The surface covered by this nanobody was a stretch of β-strands and neighbouring loops on a DUF3168 domain-containing protein from Gammaproteobacteria, where hydrophobic side chains lay among charged ones. All structures and binding outcomes here came from computation, not from experiment.

Target sequence: MLIRPIIQRLEESPVFKTVRFSRDVPELDSFKPNELPAVYLLPAMVRGGNDDGDLTPQQEVTQVYSFCVITAAPTNNGNDEPLAEALDDLRARLFGFQLGPEYAPFSIGDGDLFDFNTRVNAWVESYITRRTYRK

Starting nanobody: QVQLVESGGGLVQAGGSLRLSCAASGFTFEPLKMAWYRQAPGKEREWVAAILVFNDRTKYADSVKGRFTISRDNAKNTVYLQMNSLKPEDTAVYYCYVLSVSKYWGQGTQVTVSA

A model of the two together, with the target as the first chain:
Amino acid sequence: MLIRPIIQRLEESPVFKTVRFSRDVPELDSFKPNELPAVYLLPAMVRGGNDDGDLTPQQEVTQVYSFCVITAAPTNNGNDEPLAEALDDLRARLFGFQLGPEYAPFSIGDGDLFDFNTRVNAWVESYITRRTYRK
Amino acid sequence: QVQLVESGGGLVQAGGSLRLSCAASGFTFEPLKMAWYRQAPGKEREWVAAILVFNDRTKYADSVKGRFTISRDNAKNTVYLQMNSLKPEDTAVYYCYVLSVSKYWGQGTQVTVSA
């Protein structure tokens, strides 16, 4: 899996204060306001496809990258939607993004509210690419 | 093809217990979250409990906290809902929910709690 191109692309965001790769999502109470919005890239999931080359080996490998977006919960006045704004930025940066020439552009998978408390919301969303291997 | 097969519903008297199971199969990618929702007649579907697969953290709706326990069998992608101290207001169709790359819903299983 290629982590650095993803992290670098997200670090260019004017929205995300924190961009990290992590095996675990931190506990929600550990986030400080100046760290939010945050986005955590989780380890990729990988599934091999069949070899469909005739004279030379060729195979597509599907890779799913999951992102946990953490934002402050909306205020009582309700004039901002920090989660929707952060997700719009994430989607704008990742949809159609190619990790390299052998990779398909990212498509957006499903997501939902993953975890929450009275101060923060955490949303998880998957992005799908395929890498082609050839000999 | 992804399939969610729910079981364990039925009729029970108030104060009783039931255990719901949801056997999930056909996933290409491991689930991120597994959950239970419920819908009573004439009401909106509501979240009941969830388990976050990465860290096995559990969350509960306030109405069931302390009475219901969500758990899973990692090896089989099966999620359970242990329902204790059941009340008539727990009467609903209970739906299994799985988030993977896509969202998946079970067909629902009826739970009826008589006074």

Residues are numbered sequentially along each chain, not by an antibody scheme. Each candidate was made from the best design so far and compared with it.

The first candidate put glycine in place of the binder's Leu52, in CDR2, and came out far behind in the prediction. Leucine had rested against the target's Phe114 and Asp115, and the variant could not be placed reliably. Glycine probably removed hydrophobic support and loosened the loop.

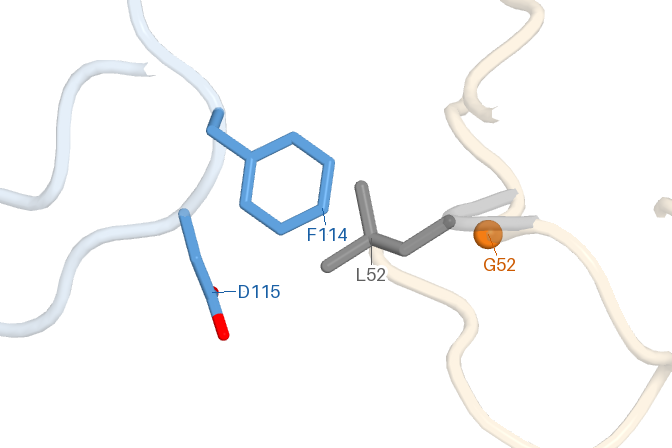
Glycine in place of Leu52, overlaid on the earlier pose near Phe114 and Asp115, with the old side chain gray, the new residue orange and the target blue. Here and below, any dashes link polar atoms that lie close in one sampled model; the text counts only contacts that most of the models share.

Isoleucine in place of Glu30 in CDR1, with serine in place of Arg57 in CDR2, ranked lower. Either residue at 30 only grazed the target's Met45. Arginine had lain against the target's Glu27 and formed a salt bridge with Asp115, whereas serine merely brushed Phe114. Losing that charge pair was a plausible cost, though neither substitution was tried alone.

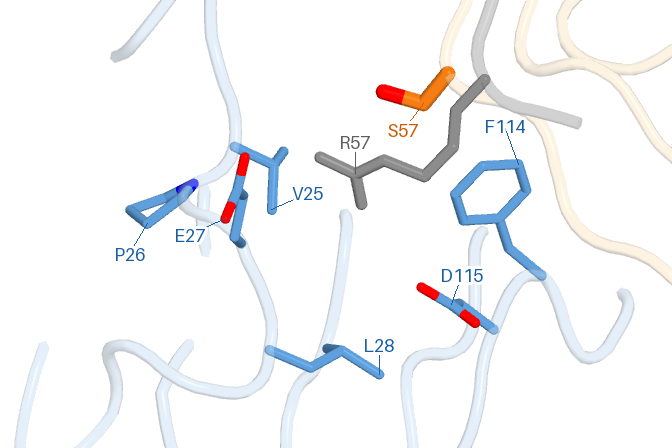
Serine in place of Arg57, near the target's Glu27, Phe114 and Asp115.

Methionine in place of CDR1's Phe29 underperformed in silico. The ring had spread across the target's Met45, Val46, Arg47, Thr62 and Val64, while methionine missed Val46 and Thr62. A slim, flexible chain apparently covered this broad patch less well.

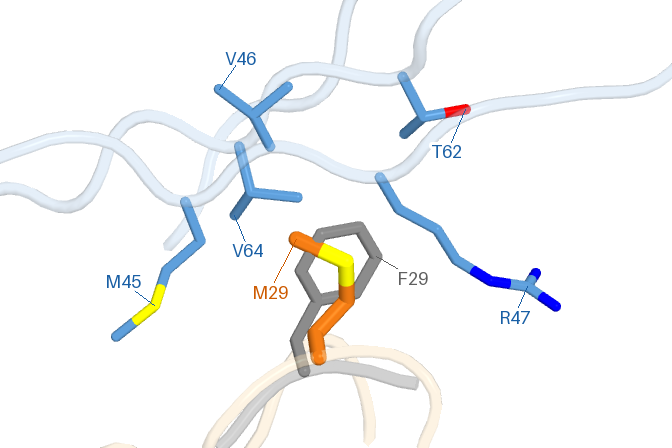
Methionine in place of Phe29, near the target's Met45, Val46, Arg47, Thr62 and Val64.

Isoleucine in place of Leu32, also in CDR1, was expected to hurt. It kept leucine's contact with the target's Val124 but lost Ser66. The two are isomers, so the position of the branch probably mattered.

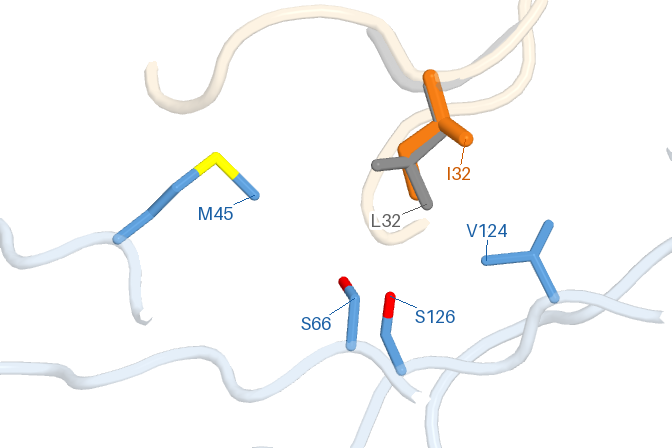
Isoleucine in place of Leu32, near the target's Ser66 and Val124.

With asparagine in place of Tyr97, in CDR3, the design ranked lower. Tyrosine had made a hydrogen bond to the target's Asp112, which asparagine hardly reached. Polarity seemed of little use without sufficient length.

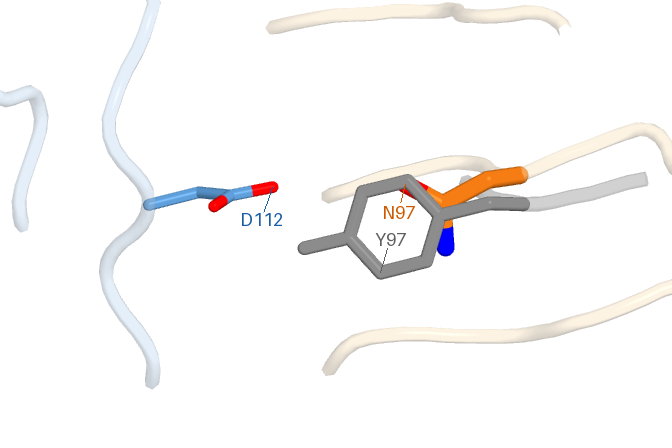
Asparagine in place of Tyr97, near the target's Asp112.

Alanine in place of Val101 and arginine in place of Ser102, both in CDR3, left the prediction about level. Alanine retained the backbone hydrogen bond to the target's Asp110 and the contact with Val64, but gave up Ile128. Arginine settled against Asp110, which serine had only skimmed. A loss and a gain may have cancelled, and neither substitution was kept.

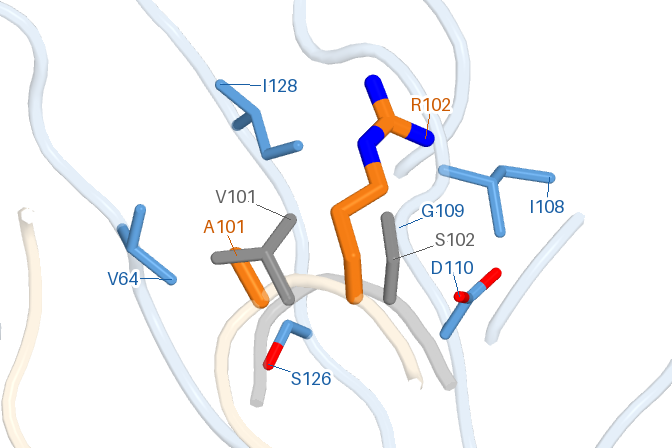
Alanine in place of Val101 and arginine in place of Ser102, near the target's Val64, Asp110 and Ile128.

Phenylalanine in place of Leu32, combined with glycine in place of Leu52, ranked far lower. No dependable model of the complex emerged. Glycine alone had done the same, so this candidate said little about phenylalanine at 32.

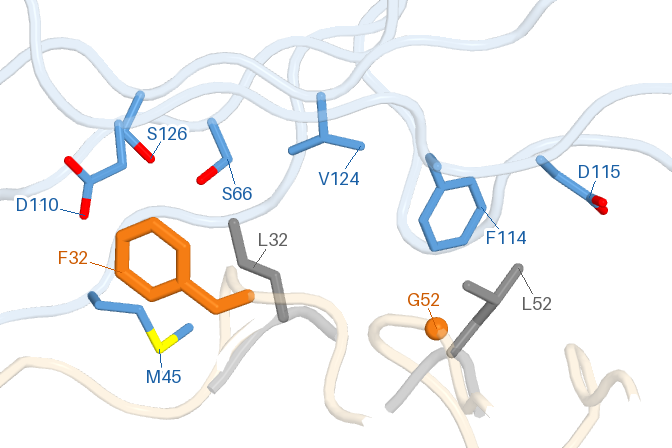
Phenylalanine in place of Leu32 and glycine in place of Leu52, with the target's Ser66, Phe114, Asp115 and Val124.

Proline in place of Leu52 came out behind in the prediction. It still met the target's Phe114 but no longer Asp115. Together with glycine, it suggested that this site needed leucine's reach, although both replacements also alter backbone flexibility.

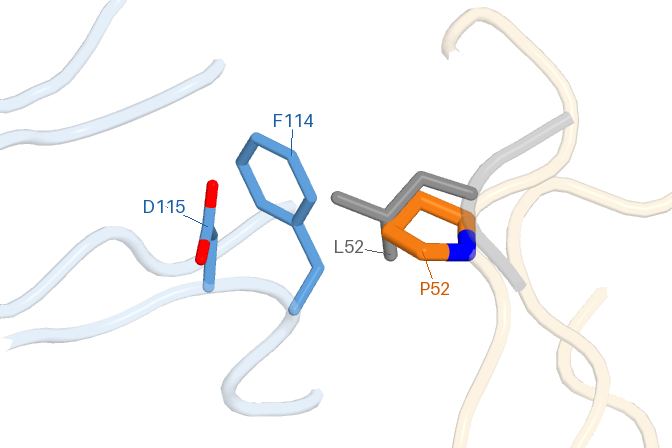
Proline in place of Leu52, near the target's Phe114 and Asp115.

A candidate with methionine in place of Phe54 in CDR2 and arginine in place of Ser102 ranked higher. Methionine preserved the ring's contact with the target's Leu42 but not with Phe114. Unlike serine, arginine lay against the target's Asp110, this time forming a salt bridge. That pairing offered a likely explanation, though the credit could not be divided. Both substitutions were carried forward.

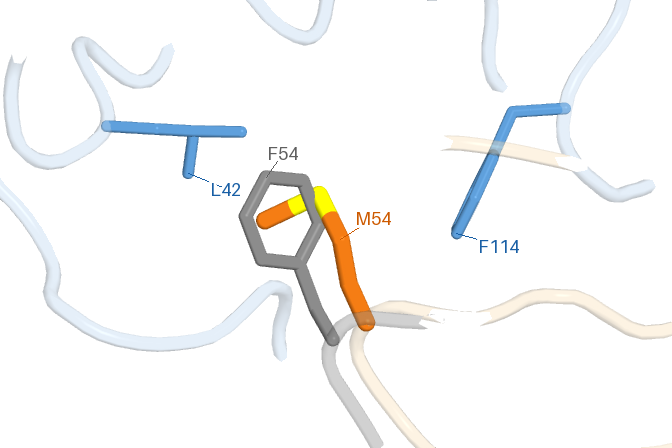
Methionine in place of Phe54, near the target's Leu42 and Phe114.

Aspartate in place of both Thr28 in CDR1 and Asn55 in CDR2 outperformed the best design so far in silico. Asp28 added a salt bridge to threonine's contact with the target's Arg47. Asn55 had brushed the target's Phe114, while Asp55 found no lasting partner, and the binder's Met54 shifted from the target's Leu42 to Val25. Both aspartates were kept, with their separate contributions unknown.

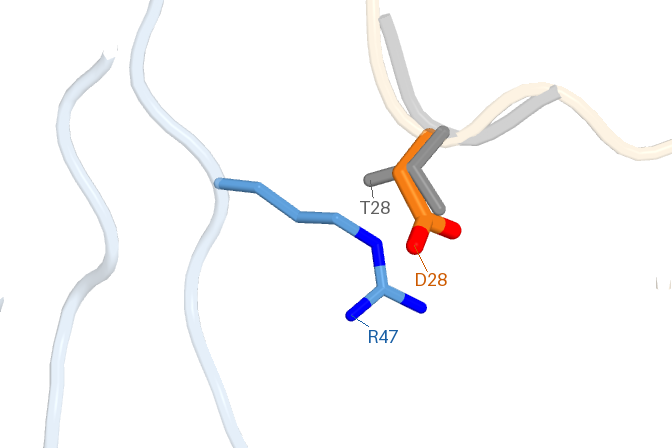
Aspartate in place of Thr28, near the target's Arg47.

Asparagine in place of Met54 was expected to hurt. Methionine had nestled against the target's Asp24, Val25 and Phe114, which asparagine touched only lightly. The binder's Arg57 also lost a hydrogen bond to Val25's backbone, and new hydrogen bonds from the binder's Asp28 and Arg102 did not compensate. A short polar group seemed ill suited to this partly hydrophobic spot.

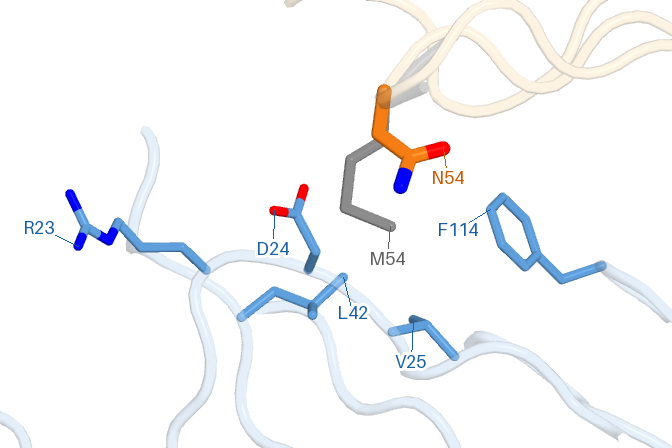
Asparagine in place of Met54, near the target's Asp24, Val25 and Phe114.

Phenylalanine in place of Leu99, in CDR3, came out ahead in the prediction. Leucine had only skimmed the target's Asp110, Asp112 and Val124, whereas the ring pressed against these and Gly111, probably filling spare room. In the binder, Tyr97 drew against Asp112, Leu32 traded Val124 for Phe114, and Met54 lost Val25 and Phe114. Phe99 joined the best design so far.

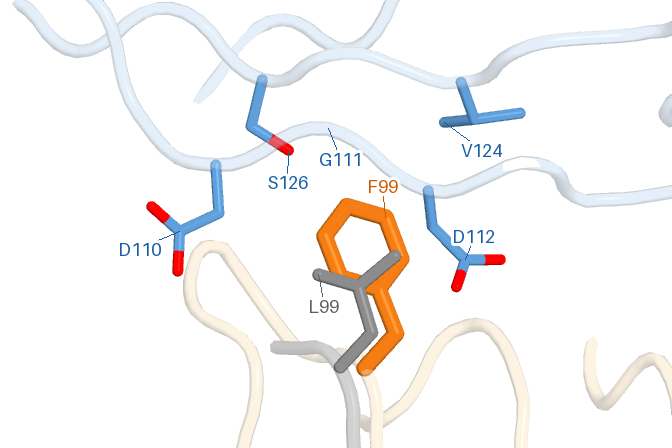
Phenylalanine in place of Leu99, near the target's Asp110, Gly111, Asp112 and Val124.

Alanine in place of Asp28 ranked about the same. The salt bridge to the target's Arg47 disappeared, but alanine stayed against that residue and hydrogen-bonded to it through the backbone. The charge therefore looked dispensable, a caution against crediting it with the earlier gain. Asp28 was retained.

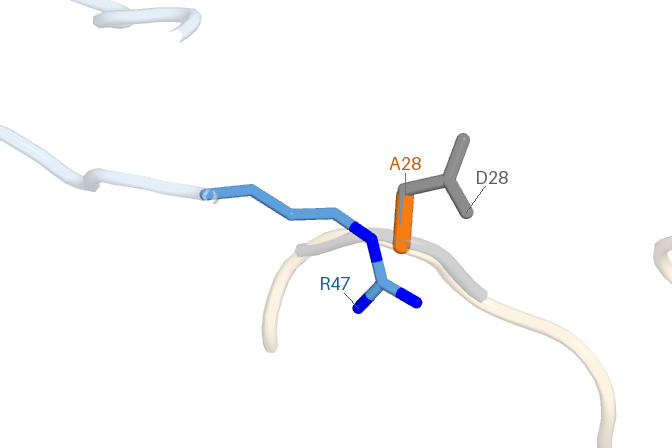
Alanine in place of Asp28, near the target's Arg47.

With glutamine in place of Phe99 and lysine in place of Arg102, the design fell far behind in the prediction. Glutamine exchanged the ring's broad contact for a hydrogen bond to the backbone of the target's Val124. Lysine still met Asp110 but lost arginine's salt bridge and its contact with Gly109. The binder's Lys33 also lost its salt bridge to Asp112, so the damage apparently spread, and neither substitution could be blamed alone.

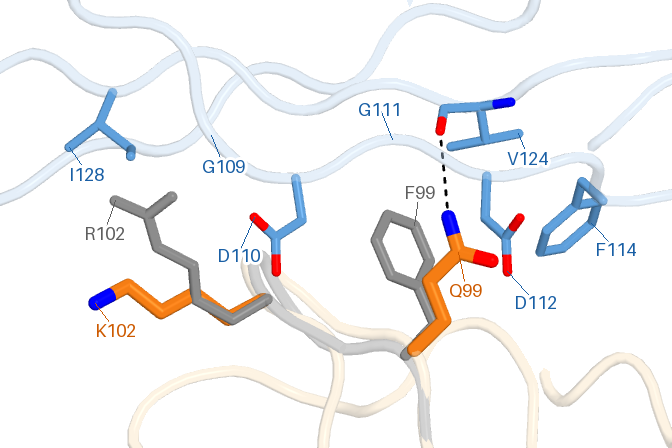
Glutamine in place of Phe99 and lysine in place of Arg102, near the target's Gly109, Asp110, Asp112 and Val124.

Tryptophan in place of Phe29, with histidine in place of CDR3's Lys103, underperformed in silico. Tryptophan touched the same target residues as phenylalanine, while histidine kept lysine's contacts with Asp110 and added Gly111. These contacts did not explain the drop, though the binder's Leu32 lost the target's Phe114 and its Arg57 lost Glu27.

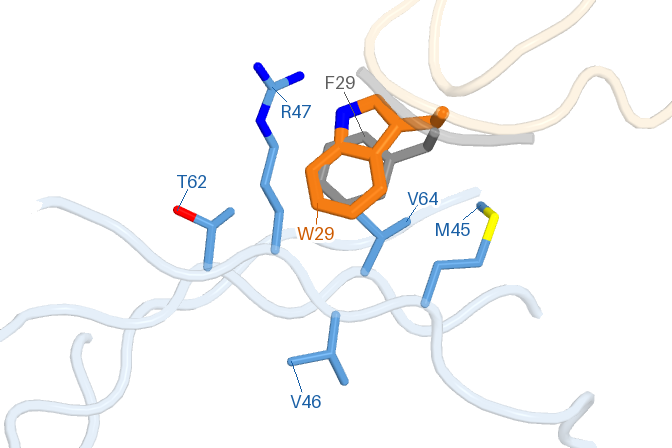
Tryptophan in place of Phe29, near the target's Met45, Val46, Arg47, Thr62 and Val64.

The best design overall carried Asp28, Met54, Asp55, Phe99 and Arg102. It ranked far higher than the starting nanobody, with a confidently predicted interface.

Final nanobody: QVQLVESGGGLVQAGGSLRLSCAASGFDFEPLKMAWYRQAPGKEREWVAAILVMDDRTKYADSVKGRFTISRDNAKNTVYLQMNSLKPEDTAVYYCYVFSVRKYWGQGTQVTVSA

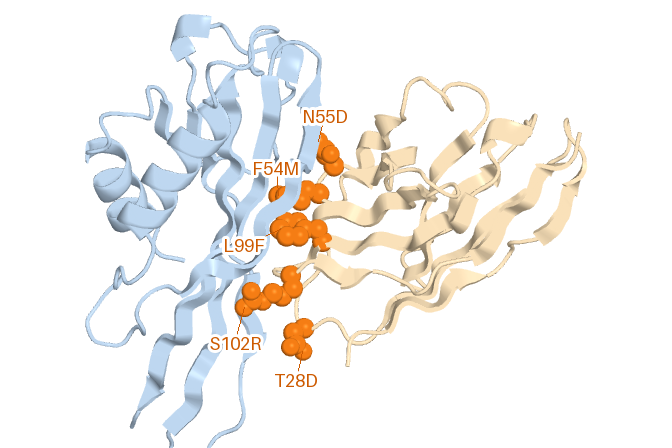
The final complex, with the target pale blue, the binder pale orange and side chains that differ from the start as orange spheres.

The predictions favored well-fitted hydrophobic side chains on the binder: phenylalanine at 29 over the target's Met45 and Val64, phenylalanine at 99 across Asp110 to Asp112 and Val124, and leucines at 32 and 52 beside Phe114. At 54, methionine was preferred to asparagine.

Around these, the favored design met the target's acidic residues with long basic or hydrogen-bonding side chains: Lys33 and Tyr97 at Asp112, Arg102 at Asp110, Arg57 at Glu27 and Lys59 at Asp115. Of these, only Tyr97 was tested alone. Binder position 28 did not appear to need a charge, and Asp55 sat near the target's like-charged Asp24, so it deserved no firm recommendation.

The predictions argued against glycine or proline at 52, methionine at 29, isoleucine at 32, asparagine at 54 or 97, and the pairing of glutamine at 99 with lysine at 102.